Side-chain swaps in a minibinder for a response regulator receiver protein

The target is a response regulator receiver protein from Cyanophyceae.

Target sequence: MNYQKEKFTLLIANDDEDTRFLVKEALKEVRLAITSEFVENGEQVLDYLYRRGQYLGSSNWHQPDLILLDLNMPRLDGRETLTSIRSDPHLQQIPVVILTTSHRRGDILLCYRLGANSFISKPVTFEGLLEVMKTLCEYWFEIVSLPPDM

Starting binder sequence: SAEEAALKFLPIQFEALASLIDDDGISEEEAFEILEEVFKRFPTQTGPVPITKSQLRELFKDFLKENQ

Every structure here is computed, and every verdict on binding comes from a prediction about the interface, not from a measurement.

What happens when the starting binder takes two swaps in its second helix, F to N at position 42 and Q to V at position 45? The pair is predicted to improve binding, and this variant becomes the working design. F42 rests against the target's P95, W140 and V144, whereas N42 only grazes N117. V45 gives up the hydrogen bonds that Q45 makes to the backbone of target residues E142 and I143, while the binder's P48 comes to lie against I143. These contacts, mostly losses, do not explain the gain.

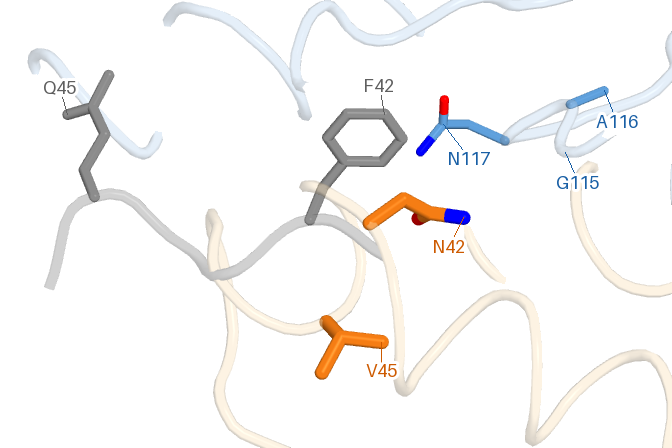
F to N at position 42 and Q to V at position 45 are shown near G115, A116 and N117, with old side chains gray, new ones orange and target residues blue. Here and below, any dashes link polar atoms that lie close in one sampled model; a bond that most other predictions lack is treated as absent in the text.

How does the first helix respond to F to L at position 9 together with I to L at position 12? This is predicted to impair binding severely, leaving no reliable bound structure. In the working design, F9 lies against the target's T135, L136 and Y139, and I12 against I120 and T135. Leucine is smaller than phenylalanine and branches differently from isoleucine, so this largely hydrophobic patch may demand a particular shape.

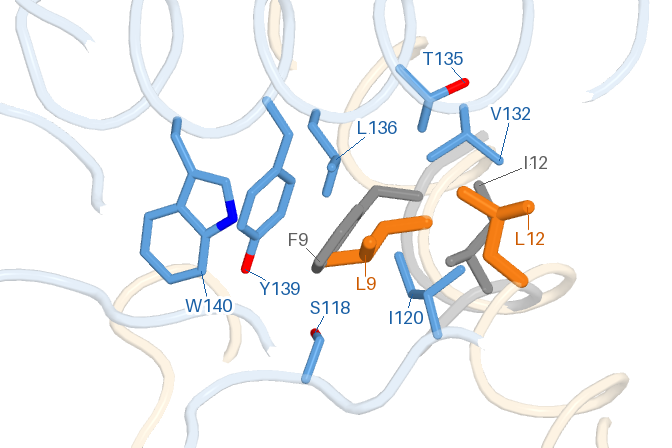
F to L at position 9 and I to L at position 12 appear with target residues I120, T135, L136 and Y139.

What comes of combining A to E at position 6, L to M at position 20 and V to T at position 38? The set is predicted to be highly damaging, and the complex cannot be modelled with confidence. A6 sits at the fringe of the target's Y139 and I143, L20 meets R105, I108 and L109, and V38 meets Y112 and N117. The swaps bring a charge, a more flexible chain and a hydroxyl to these sites, and any of them could be responsible.

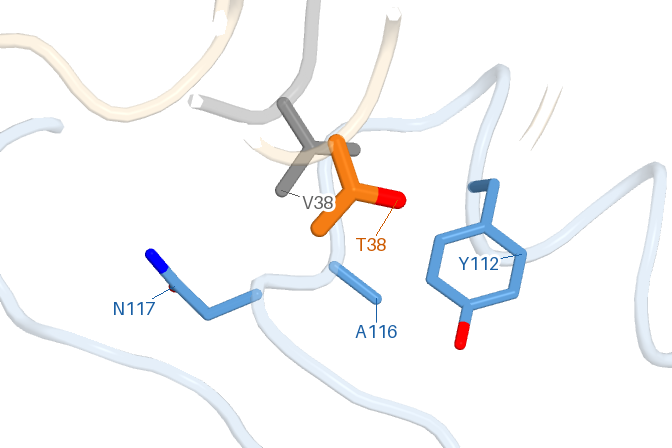
V to T at position 38 is drawn beside the target's Y112, A116 and N117.

What is the effect of D to Y at position 24, in the first helix? It is predicted to impair binding greatly. D24 has no lasting contact with the target, while Y24 leans on the loop residues R105 and G106 and hydrogen bonds to their backbone. However, the binder's D22 loses its salt bridge to R105, S19 loses its backbone hydrogen bond to the same residue, and A5 leaves I143. The ring's new contacts seem to cost more elsewhere than they bring.

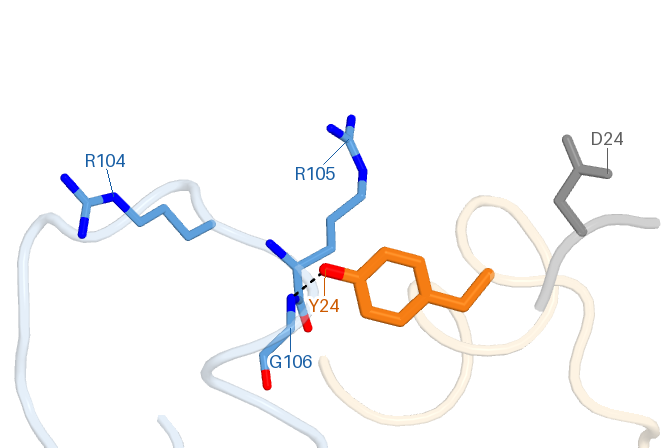
D to Y at position 24 is shown by the target's R104, R105 and G106, with the old binder laid onto the new pose.

How does a variant fare with A to V at position 16 and P to W at position 48? It is predicted to be very damaging, and no dependable binding mode emerges. A16, in the first helix, fits against the target's I108 and F119, and P48, in a loop, touches I143. Both replacements are larger, so crowding is plausible, though removing proline could also loosen the loop.

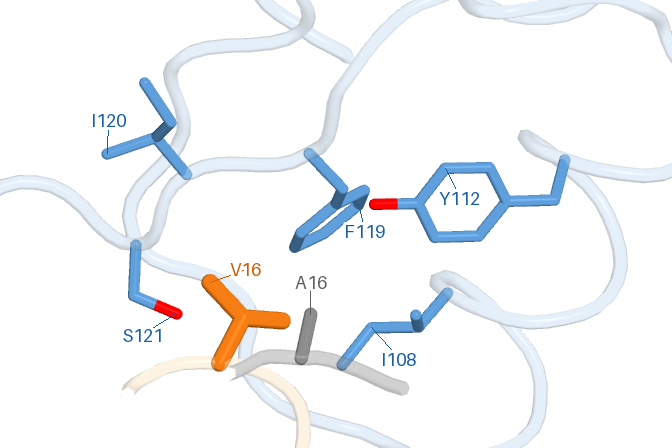
A to V at position 16 appears among target residues I108, Y112 and F119.

What if A to T at position 6 accompanies F to L at position 9? Together they are predicted to impair binding sharply. T6 just brushes the target's I143. L9 still reaches T135 and Y139 but trades L136 for E138, and the binder's P48 comes away from I143. Both variants carrying L9 do badly, which suggests that the phenylalanine ring fills this site better, although neither tests that swap alone.

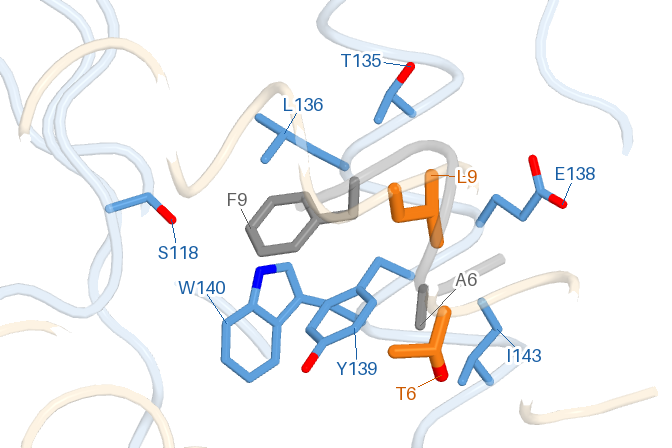
F to L at position 9 and A to T at position 6 are drawn with the target's T135, L136, E138, Y139 and I143.

Where do S to L at position 1 and L to W at position 17 lead? The combination is predicted to be severely damaging, with the binder's placement left uncertain. S1, at the tip of the chain, makes no regular contact, while L17 lies against the target's Y112. The double ring of tryptophan may be too large there, though an effect of L1 cannot be excluded.

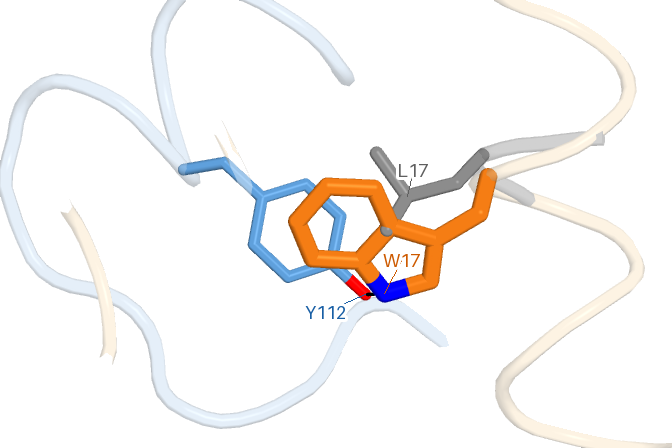
L to W at position 17 is shown next to the target's Y112.

What follows from A to F at position 2 with V to H at position 38? These swaps are predicted to impair binding heavily and yield no trustworthy complex. A2 touches the target's I143, and V38 sits against Y112 and N117. Each small nonpolar side chain gives way to a ring that its site may be unable to accommodate.

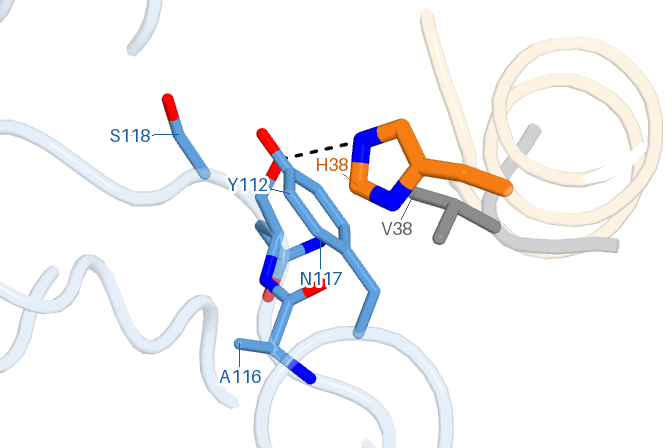
V to H at position 38 appears beside target residues Y112, A116, N117 and S118.

What does K to Y at position 8 do on its own? This first-helix swap is predicted to be strongly damaging, and the model finds no convincing way to dock the binder. K8 forms a salt bridge with the target's E138. Tyrosine removes that pairing, but it also puts a rigid, bulky ring in place of a flexible chain, which may be the greater problem.

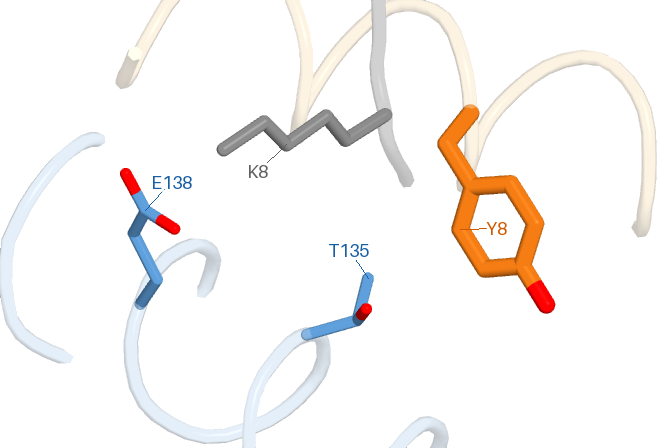
K to Y at position 8 is drawn with the target's T135 and E138.

How does R to N at position 41, in the second helix, turn out? It is predicted to impair binding drastically, with no well-defined complex. R41 lies along the target's loop at G115. Glycine leaves the backbone accessible to a long side chain, and the shorter, uncharged asparagine probably cannot make the same contact.

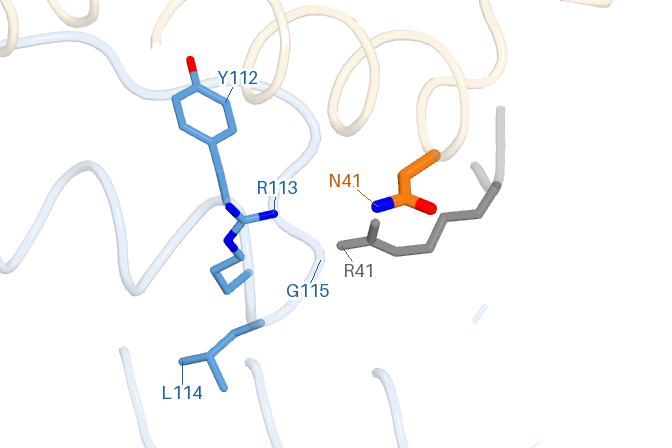
R to N at position 41 is shown near target residues Y112, R113, L114 and G115.

What about K to R at position 8 alongside L to F at position 20? The variant is predicted to be highly damaging, and its bound arrangement is unreliable. Arginine keeps the charge that lets K8 pair with the target's E138, though in a broader group. Phenylalanine stays hydrophobic but needs more room than L20 takes against R105, I108 and L109. Keeping the chemical class is evidently not enough at one or both sites.

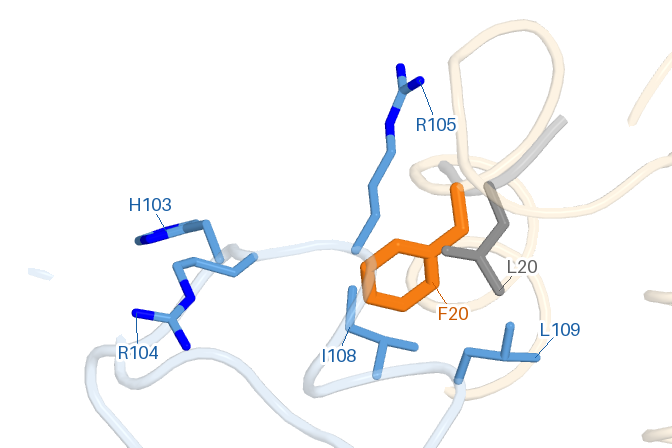
L to F at position 20 appears near the target's R105, I108 and L109, with the variant laid onto the earlier design's pose.

What results from A to L at position 2 plus V to G at position 38? The two are predicted to impair binding severely, again without a credible docked structure. Leucine adds bulk where A2 meets the target's I143. Glycine removes the side chain that V38 sets against Y112 and N117, and it tends to destabilize helices. Either swap could account for the loss.

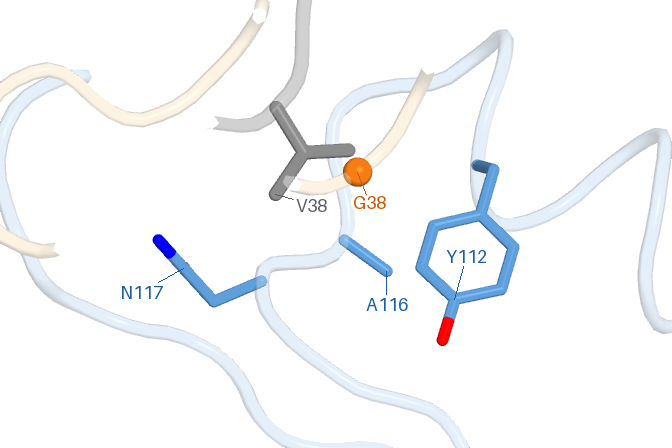
V to G at position 38 is drawn by target residues Y112, A116 and N117.

How do L to Y at position 17 and S to K at position 19 affect the design? They are predicted to be advantageous, and both enter the working design. Y17 keeps the contact with the target's Y112. Where S19 makes a backbone hydrogen bond to R105, K19 stretches along I108 and hydrogen bonds to S121, a good use of lysine's nonpolar stem and polar tip. Elsewhere, the binder's F9 gains I120, I34 gains L109 and D24 forms a backbone hydrogen bond to R105, while D22 and L20 lose R105 and Q13 loses its bond to N117. K19's reach may explain the gain, but the swaps are not tested separately.

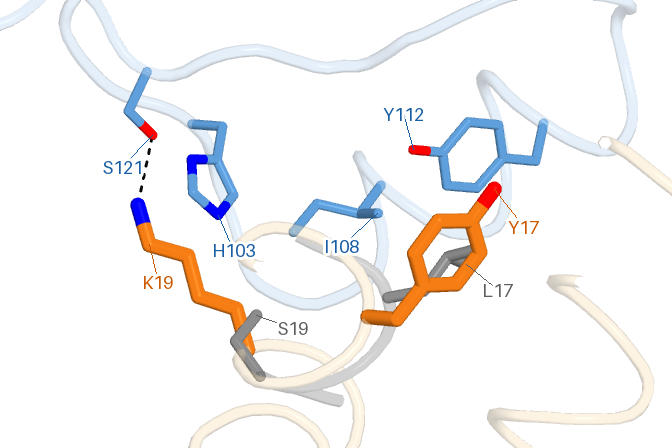
S to K at position 19 and L to Y at position 17 are shown with the target's H103, I108, Y112 and S121.

What happens with Q to M at position 13 and V to T at position 38? This pairing is predicted to impair binding, so the working design stands. Q13 lightly touches the target's S118 and Y139, and M13 is similarly loose against Y112 and S118. T38 keeps Y112 and adds N117, while the binder's D24 loses its backbone bond to R105. The contacts offer no clear cause, though methionine gives up glutamine's hydrogen-bonding amide and threonine suits a helix poorly.

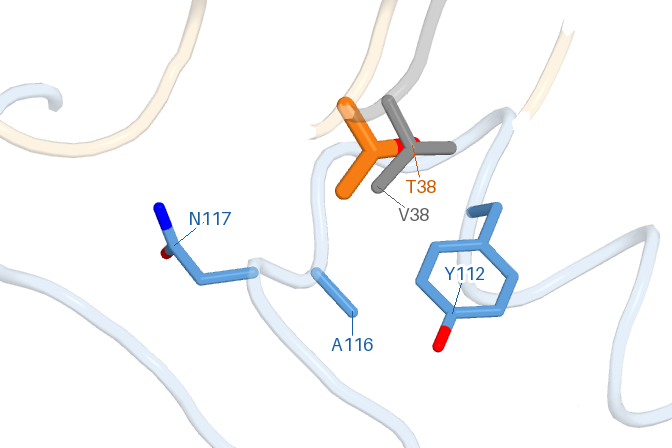
V to T at position 38 appears against the target's Y112, A116 and N117.

What is the outcome of K to N at position 8 with N to Q at position 42? The swaps are predicted to be tolerated, leaving binding about the same, and are not kept. N8 loses the salt bridge to the target's E138 and only skims T135, so that bridge appears dispensable here. N42 by now hydrogen bonds to both the side chain and backbone of N117. Q42 retains the backbone bond and the contact with W140, and it bonds to Y139, suggesting that either amide suits this spot.

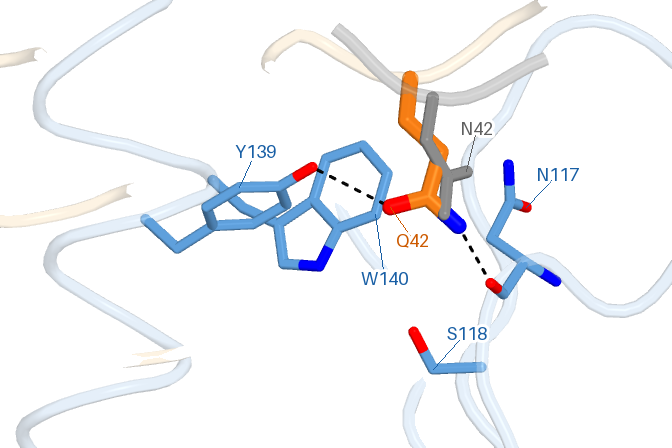
N to Q at position 42 is drawn among target residues N117, S118, Y139 and W140.

What comes of Y to H at position 17, I to M at position 34 and P to E at position 43? The trio is predicted to improve binding, and all three are carried forward. H17 stays against the target's Y112, and M34 keeps L109 and Y112. E43 drops the contacts P43 has with Y139 and W140. Meanwhile, the binder's Q13 hydrogen bonds to Y112 and settles against S118, and V45 reaches P95, although F9 loses I120 and D24 its bond to R105. The benefit may lie in this reseating, with no single swap clearly responsible.

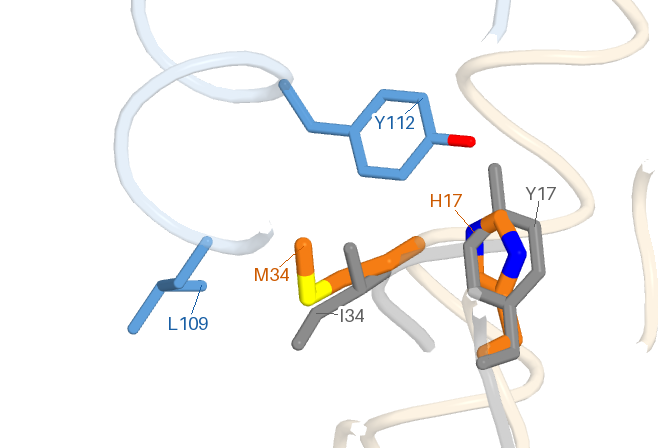
I to M at position 34 and Y to H at position 17 are shown beside the target's L109 and Y112.

How does the binder take K to E at position 8, R to E at position 41 and N to L at position 42? This is predicted to be extremely damaging, and no bound structure can be trusted. E8 would put a negative charge near the target's E138, the salt-bridge partner of K8. E41 replaces an arginine that lies on G115 and hydrogen bonds to the backbone of A116. Leucine cannot make the hydrogen bonds of N42 to N117. Each is a plausible contributor.

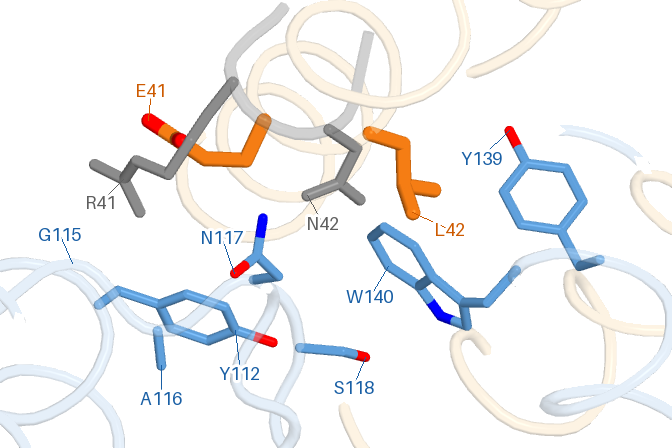
N to L at position 42 and R to E at position 41 appear with target residues G115, A116, N117, Y139 and W140.

What does A to L at position 6, in the first helix, bring? It is predicted to be advantageous and joins the working design. Like A6, L6 makes only glancing contact with the target's Y139 and I143. The changes come in the binder's second helix, where F39 now rests on Y139 and N42 hydrogen bonds to it. Leucine may therefore act indirectly, helping to seat the binder around that tyrosine.

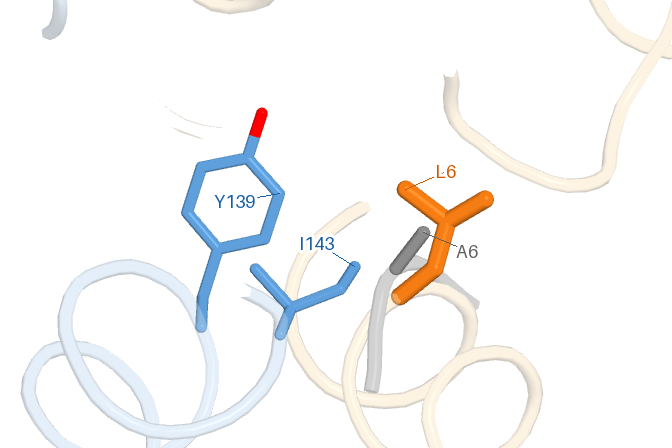
A to L at position 6 is drawn near the target's Y139 and I143.

This working design is the best overall, with a confidently modelled interface and predicted binding far better than at the start. It carries L6, H17, K19, M34, N42, E43 and V45.

Final binder sequence: SAEEALLKFLPIQFEAHAKLIDDDGISEEEAFEMLEEVFKRNETVTGPVPITKSQLRELFKDFLKENQ

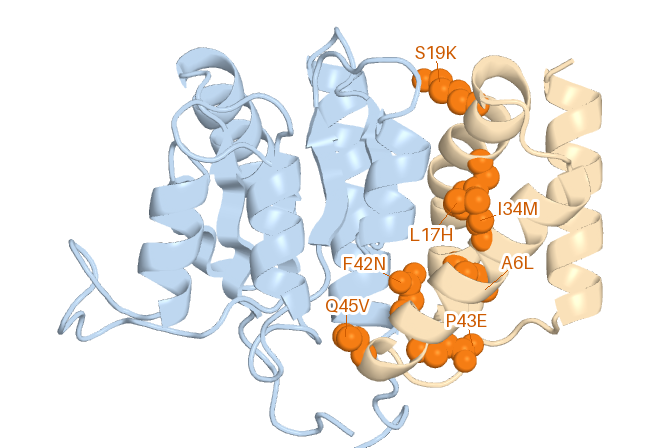
The whole final complex is shown with the target pale blue, the binder pale orange and the side chains that differ from the start as orange spheres.

For this target, the predictions favor closely fitting hydrophobic side chains along the binder's first helix: F9 against the target's T135, L136 and Y139, I12 against I120, V132 and T135, a small A16 at F119, and L20 against I108 and L109. The target's Y112 is surrounded by the binder's A16, H17, M34 and V38, with Q13 supplying a hydrogen bond. Leucine is preferred to alanine at position 6.

Around these, the predictions favor polar side chains with suitable reach: lysine at position 19 for the target's I108 and S121, arginine at position 41 beside G115, and an amide at position 42 for N117 and Y139. Position 8 accepts lysine, which pairs with E138, or asparagine when tested with Q42.

The clearest things to avoid are tyrosine at position 8 or 24 and asparagine at position 41, each predicted to be very damaging alone. Leucine at position 9, tryptophan at 17, larger residues at 2 and 16, and replacements for L20 or V38 also appear only in variants with poorer predicted binding, although always alongside other swaps.